The target was a peptidase M15B domain-containing protein from Alteromonadaceae.

Target sequence: MLNFEQLSGQRDDHLVEAEPGHKLLKQVAGALSVMREAAAEDGVSLDLVSSFRCFSRQLRIWNEKWHGLRPILDEQHQPLDPQLLGESEKLFAILRFSALPGTSRHHWGSDFDVFDAKAVHNYEQPFQLISSEYEPGGPCYGLSQWLDKHAAKFGFYQPYNGQNAVAPEPWHLSHKQSSEALPGLLEKAPLQKLIECSEIAGKETILEHLDKIIRRYIQLEQP

Starting nanobody, numbered sequentially along its chain: ELQLVESGGGLVQAGGSLTVSCAASGFTSSILGMGWSRQAPGKERELVAAISIFGSTGYADTVKGRFTISRDNAKNTLYLQMNSLKPEDTAMYYCAAYSSRGPDPNSDDRVYWGQGTQVTVSG

This is the structural model for those sequences.
């Protein structure tokens, strides 16, 4: 369905603007609208934090992390000192929380991040989009419980659930029918060419580990 | 409630030097580092220098070797020393503070910004 330029976030001509600043596949925008209405009837506000992200935006974030302009975190969400990391260590530390440019699920139009804007409005602290905010005591706990019960009937699931190399993201939803075949279409040869021809930082290290990246971070070691 | 107040901007001749500073107050426990961004008219905002809580620094290629970021923890003040200034360095310079929570790729929502200080390089 999607071509490689669409899969890798280099084009967005397959997407519609579901709301200002948020692009999605047309069928995903429709399913989200229906789910949002159902949540509202149950007293739950279901709002977008993020949706489509283009290749160039992901590339900028990746390069900023690689060059020390943005923090890199350990498994406990504590900052790592980039001066103490070898390049392979840096690569996988970044991949735990950020997709390699061209491979982000946010490129597809099937995936987005959600929060409860009404609950967050009344939250005493700055909202940070962290796991504790979706747990008991957090402003998005009610949303998280509602999603656990109901998201699947609208065709949505959570791809980053703590069972793969990417850190858990309770805010991140994916439309299963739209996204399930897409990891298999990110084939090694076109991806290798994209990496080689782009300004992505860490190319040599990325290419050295590309088979592992595909297996663990794109295919999420799924059947 | 984090507050970031930049100062020290101004007009400087090409080849000259200028130091901008950022007074910070109201820190939260989630701040992982600080940095400087800039925005020229008609261009996107770009990160130019950052310093981590460990003191490790990073620079954009466009300023590397010319700009130096430093921090005075006792004064909660961030500095950017800008040397060998060029007309293309003309921009509004913003102090930034980075949240410790979740490396959201859309982390512009996780970065606190000041109001900015104008640096203009003539000649």
């Amino acid at each position: 369905m999607l071509n490689f330029e669409q899969l890798s976030g280099q084009r967005d001509d397959h997407l519609v603007e579901a709301e200002p600043g948020h692009k999605l596949l047309k069928q995903v925008a429709g399913a989200l609208s229906v789910m949002r209405e159902a949540a509202a009837e149950d007293g739950v506000s279901l709002d977008l934090v993020s949706s489509f992200r283009c290749f160039s935006r992901q590339l900028r974030i990746w390069n900023e992390k690689w060059h020390g302009l943005r923090p890199i975190l350990d498994e406990q969400h504590q900052p790592l000192d980039p001066q103490l990391l070898g390049e392979s260590e840096k690569l996988f530390a970044i991949l735990r929380f950020s997709a390699l440019p061209g491979t982000s699920r946010h490129h597809w139009g099937s995936d987005f991040d959600v929060f409860d804007a009404k609950a967050v409005h009344n939250y005493e602290q700055p909202f940070q989009l962290i796991s504790s905010e979706y747990e008991p005591g957090g402003p998005c706990y009610g949303l998280s419980q509602w999603l656990d019960k109901h998201a699947a009937k609208f065709g949505f699931y959570q791809p980053y659930n703590g069972q793969n190399a990417v850190a858990p993201e309770p805010w991140h939803l994916s439309h299963k029918q739209s996204s399930e075949a897409l990891p298999g279409l990110l084939e090694k040869a076109p991806l290798q060419k994209l990496i080689e021809c782009s300004e992505i930082a860490g190319k040599e290290t990325i290419l050295e580990h590309l088979d592992k990246i595909i297996r663990r971070y794109i295919q999420l070691e799924q059947p | 409630e984090l507050q970031l107040v930049e100062s020290g901007g101004g007009l400087v001749q090409a080849g000259g030097s200028l130091t901008v500073s950022c007074a910070a107050s109201g820190f939260t426990s989630s701040i992982l580092g600080m940095g400087w961004s800039r925005q020229a008219p008609g261009k996107e905002r770009e990160l130019v220098a950052a310093i981590s809580i460990f003191g490790s620094t990073g620079y954009a290629d466009t300023v590397k070797g010319r700009f130096t970021i430093s921090r005075d923890n006792a004064k909660n003040t961030l500095y950017l020393q800008m040397n060998s200034l060029k007309p293309e360095d003309t921009a509004m310079y913003y102090c930034a503070a980075y949240s410790s929570r979740g490396p959201d790729p859309n982390s512009d929502d996780r970065v606190y910004w000041g109001q900015g200080t104008q640096v203009t390089v003539s000649g």

All structures and binding outcomes described here were predicted computationally rather than measured.

Trial 1 assessed A50F in the binder's CDR2, and predicted binding fell far below that of the reference (the best design so far, here the starting one). Alanine had rested against target L69, whereas the variant could not be placed with confidence. The ring was probably too large for the space.

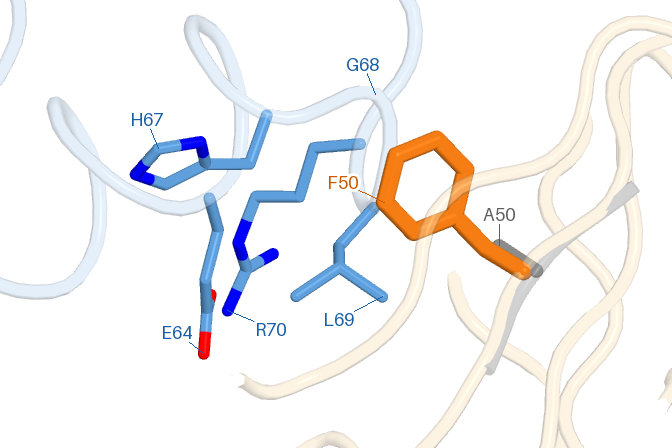
A50F laid onto the earlier pose near target E64 and H67 to R70, with the old side chain gray, the new one orange and target residues blue. Here and below, any dashes link polar atoms that lie close in one sampled model; the text counts only contacts that most of the models share.

For predicted binding, R110K in CDR3 was harmful in trial 2. Arginine had both packed against target Q128 and hydrogen-bonded to its backbone. Lysine kept the charge and the packing but not the hydrogen bond, although that loss alone need not explain the result.

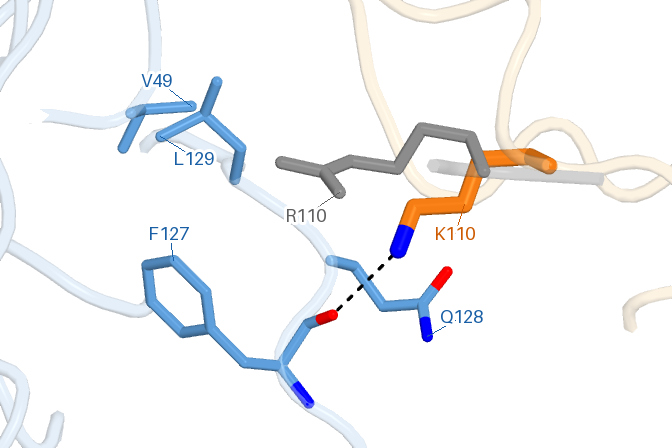
R110K beside target V49, F127, Q128 and L129.

In trial 3, the binder with D108Q in CDR3 was expected to bind about as tightly as the reference. Aspartate had formed salt bridges with target R57 and R70, while glutamine only grazed target F97. The pose shifted and binder D109 took up a salt bridge with R70, which may have compensated.

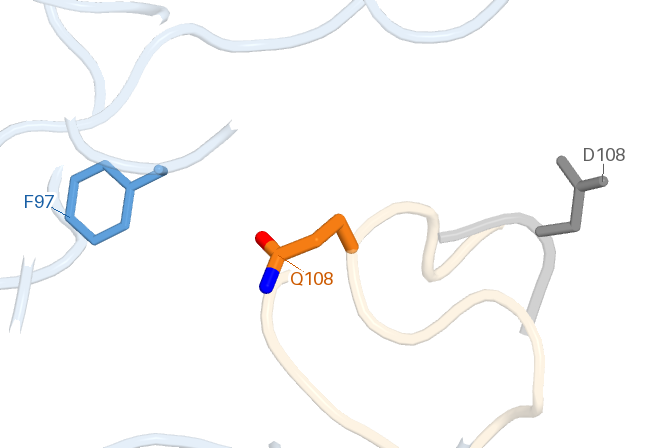
D108Q near target F97, with the old binder laid onto the new pose.

Trial 4 paired Y98W with D104I, both in CDR3, and was classed as reducing predicted affinity. Tryptophan kept tyrosine's contact with target P71 and added R70. Isoleucine lay against target F115 and F127, whereas aspartate had only brushed V49, R53 and L129. However, the pose moved, and binder D108 traded its salt bridges with target R57 and R70 for one with R53. That rearrangement may have outweighed the new packing, though neither mutation could be blamed alone.

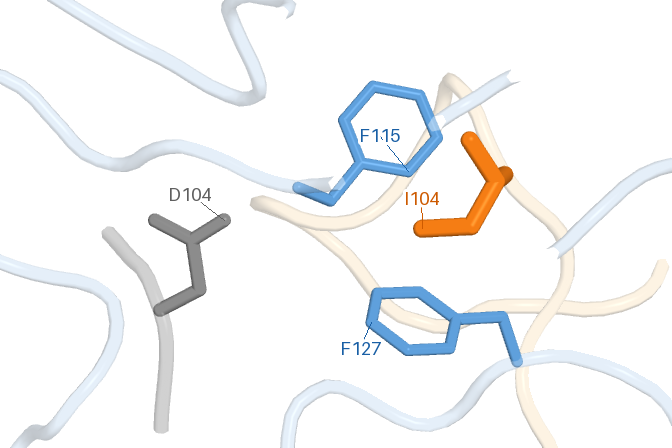
D104I near target F115 and F127, with the old binder laid onto the new pose.

In trial 5, R110M stood about level with the reference in predicted binding. Methionine gave up arginine's hold on target Q128 and found no lasting partner. Apparently neither the hydrogen bond nor the positive charge was essential here.

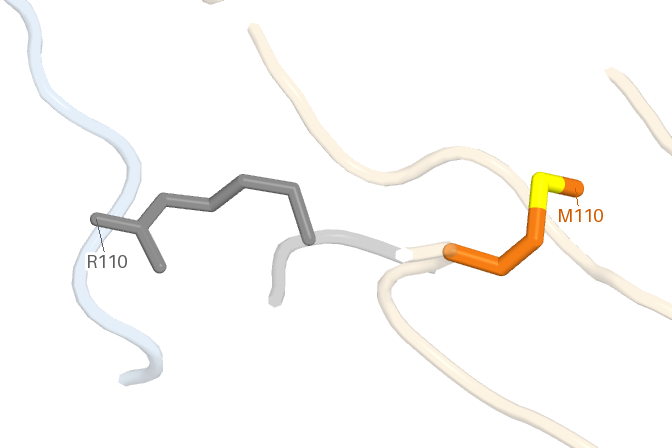
R110M, with the old binder laid onto the new pose and no target residue near enough to draw.

I read R110Y, in trial 6, as a non-event for predicted binding. The pose shifted, and tyrosine leaned on target Q128 without arginine's hydrogen bond. Lysine had made the same contact and fared worse, so contacts alone did not explain this position's preferences.

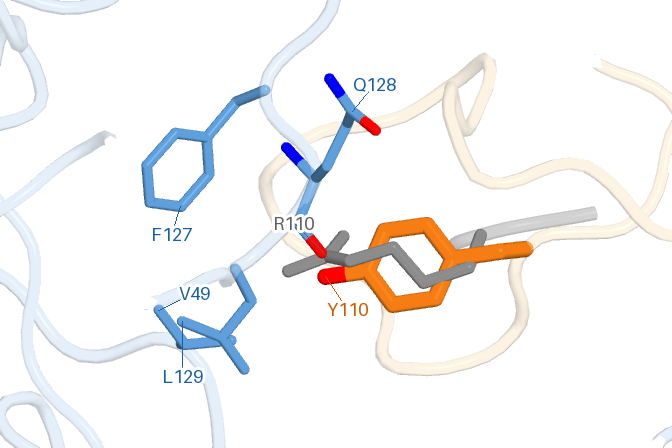
R110Y beside target V49, F127, Q128 and L129.

Trial 7 tested D104Y, and the binder was predicted to underperform the reference by a wide margin. Like aspartate, tyrosine only skimmed target V49 and L129, and the faint contact with R53 disappeared. Target R70 gained packing from binder Y98 but lost its salt bridge with binder D108. Replacing a small acid with a bulky ring may have disturbed how the loop met the target's arginines.

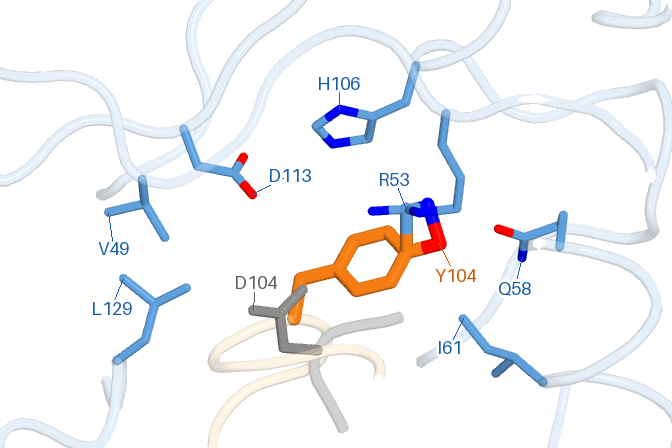
D104Y among target residues including V49, R53, I61 and L129.

In trial 8, R110A was very harmful to predicted binding. Where arginine had engaged target Q128, the alanine variant yielded no reliable pose. Since methionine and tyrosine were tolerated, the loop may have needed a sizeable side chain here, although lysine showed that size was not enough.

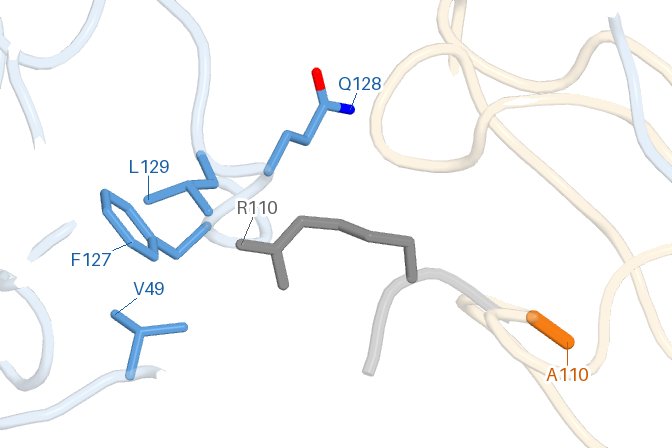
R110A laid onto the earlier pose near target V49, F127, Q128 and L129.

In trial 9, the binder with Y98F and R101L in CDR3 was expected to bind more tightly than the reference. Phenylalanine kept the contact with target P71 without tyrosine's hydroxyl. Leucine retained arginine's contact with target Q128 and also reached P126. Binder P103 settled against target F127, while binder D108 lost its salt bridge with target R57. Better nonpolar packing plausibly drove the gain, but the mutations were not tested separately. Both were carried forward in the new reference.

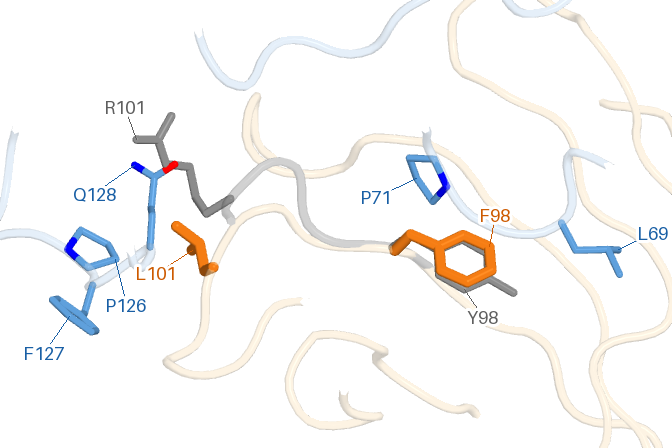
Y98F and R101L near target L69, P71 and P126 to Q128, with the old binder laid onto the new pose.

Trial 10, F54T in CDR2, was classed as sharply reducing predicted affinity. The phenylalanine ring had lain across target P79, L80 and D81, and threonine held no stable contact. Binder S56 also slid from target P82 and Q83 to D81. New hydrogen bonds, from binder T57 to target Q83 and binder N106 to target K65, apparently could not replace the broad surface of the ring.

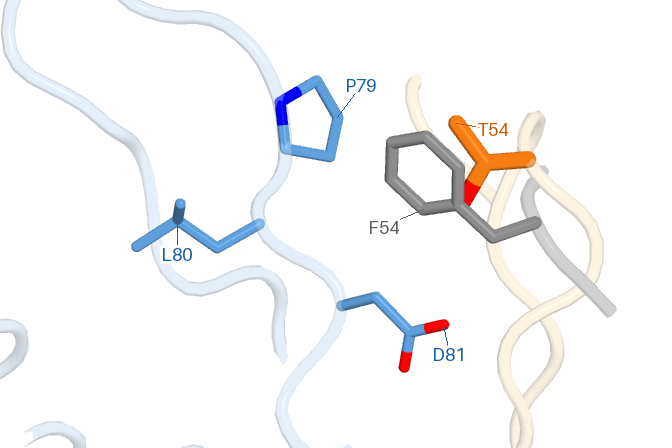
F54T beside target P79, L80 and D81.

In trial 11, I53L in CDR2 stood below the reference in predicted binding. Isoleucine had packed against target P79, and leucine lost steady contact with the target, although binder R110 gained packing against target Q128. The two side chains are isomers, so the likely issue was shape, since they branch at different carbons.

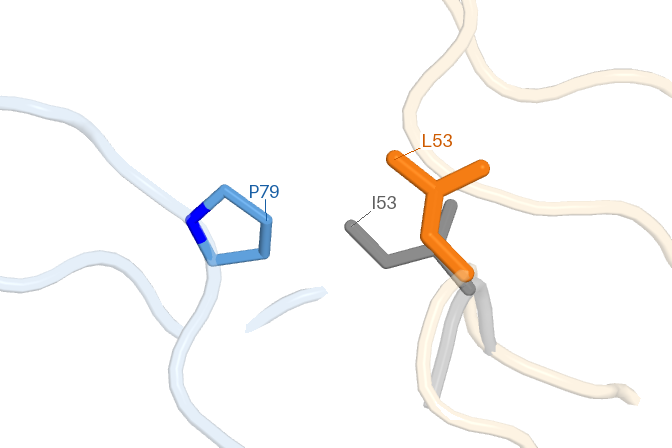
I53L beside target P79.

As I saw it, P103L in CDR3 was a gain for predicted binding in trial 12. Proline had packed only against target F127, while leucine reached V49 and F115 as well. A backbone hydrogen bond between binder G102 and target F127 was lost, but fuller coverage of this hydrophobic patch seemed to more than repay it. P103L joined the reference.

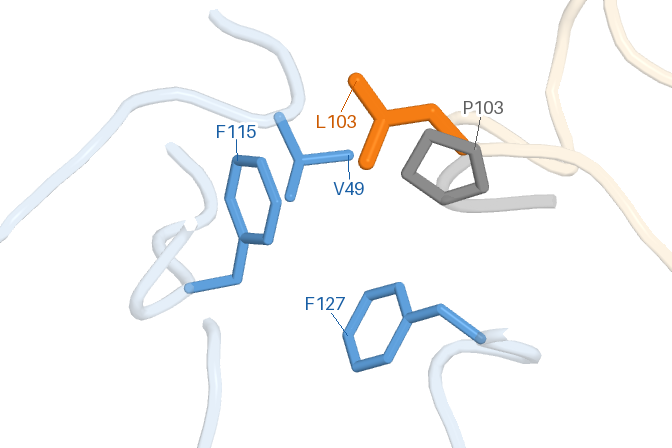
P103L beside target V49, F115 and F127.

Trial 13 assessed S100P in CDR3, and the binder was predicted to outperform the reference. Serine and proline each only grazed target Q128, so direct contact did not explain the gain. The pose shifted, bringing binder L47 against target H67 and binder A50 against H67 and G68. In exchange, binder L32 left target P79, binder L47 left target L69, and binder S56 lost its hydrogen bond to target D81. Proline restricts the backbone and may have favored a loop shape that seated the binder better. S100P was carried forward.

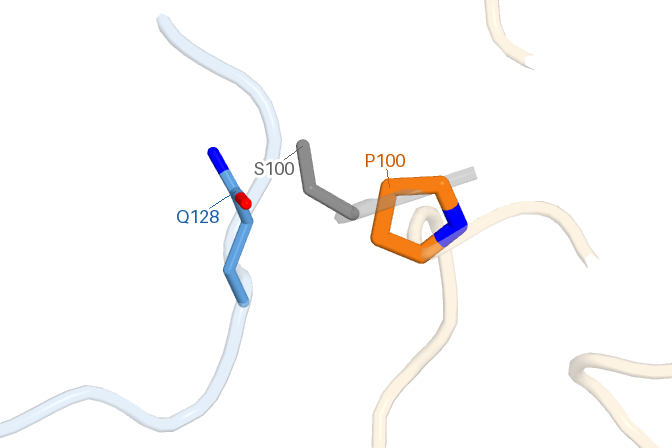
S100P beside target Q128.

In trial 14, combining G33Y in CDR1 with R110Y was severely detrimental to predicted binding. Glycine had lightly touched target G68 and L69, while its replacement pressed against R70 and P71. At binder position 110, arginine's now faint contacts with target F127 to L129 gave way to no steady contact. The pose moved, restoring some earlier interactions but pulling binder L47 and A50 off target H67, and binder L32 off target P71. Crowding at position 33 was a plausible cause, but R110Y had been neutral only in an older reference, so the blame remained uncertain.

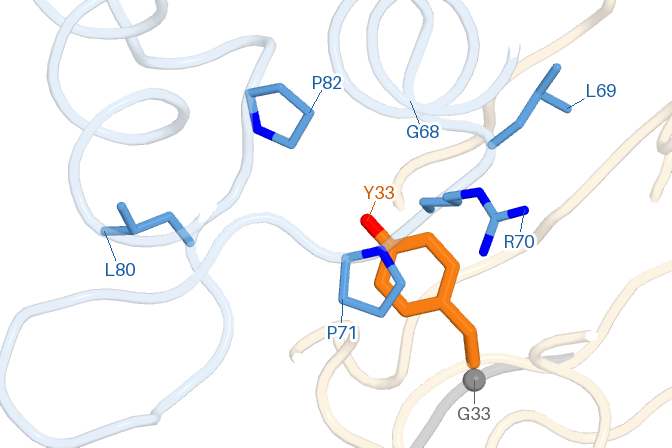
G33Y near target G68 to P71, L80 and P82, with the old binder laid onto the new pose.

Trial 15 combined M34I in CDR1 with N106D in CDR3 and was classed as lowering predicted affinity. Isoleucine lost methionine's slight contact with target L69, and aspartate exchanged asparagine's packing against target R53 for a salt bridge with K65. Packing against target V49, L69 and P79 was gained elsewhere, but binder L47 and A50 lost target H67, and A50 lost G68 too. Those losses may have outweighed the new salt bridge, though the mutations' effects could not be separated.

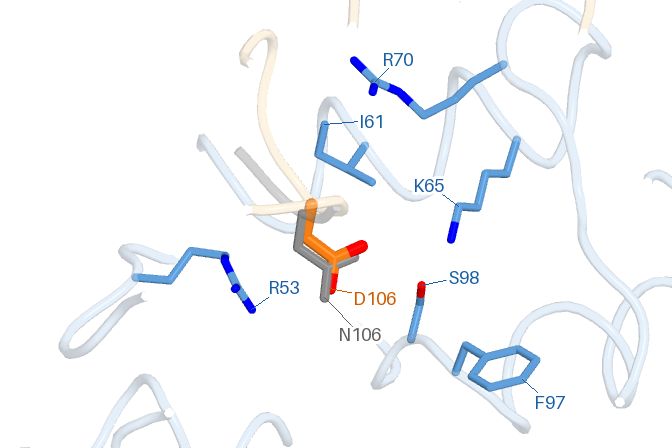
N106D among target residues including R53, I61, K65 and R70.

The best design overall was the reference from trial 13, carrying Y98F, S100P, R101L and P103L. It was predicted to bind far better than the starting nanobody, with a confidently modelled interface.

Final sequence: ELQLVESGGGLVQAGGSLTVSCAASGFTSSILGMGWSRQAPGKERELVAAISIFGSTGYADTVKGRFTISRDNAKNTLYLQMNSLKPEDTAMYYCAAFSPLGLDPNSDDRVYWGQGTQVTVSG

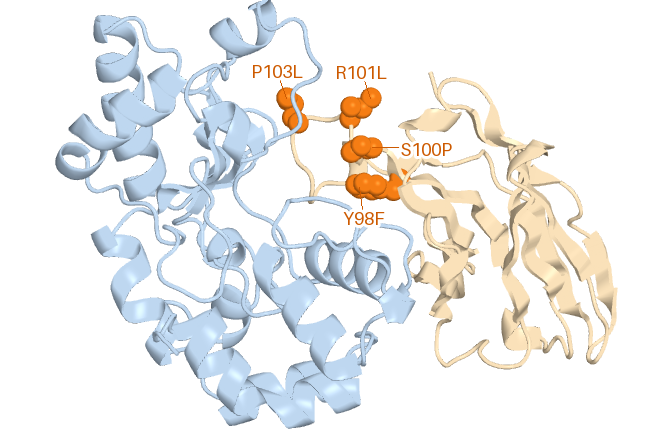
The final complex, with the target pale blue, the binder pale orange and the side chains of Y98F, S100P, R101L and P103L as orange spheres.

For this target, the predictions favored well-fitted nonpolar side chains in the binder's CDR3: F98 against target L69 to P71, L101 against target P126, and L103 against target F115 and F127, with binder P100 perhaps shaping the loop. In CDR2 they favored small A50 against target H67 to L69, beta-branched I53 against target P79, and aromatic F54 across target P79 to D81. Framework L47 added packing against target E64 and H67. Polar contacts completed the final interface, with binder D108 forming salt bridges to target R57 and R60, and the backbone of binder P105 and S107 hydrogen-bonding to target R70, although glutamine had been tolerated at 108 in the starting design.

The predictions disfavored a bulky ring at binder position 50 or 104, threonine at 54, leucine at 53, and alanine or lysine at 110, where methionine and tyrosine were each tolerated as single mutations. They also tended to disfavor new contacts that came at the expense of packing around target H67.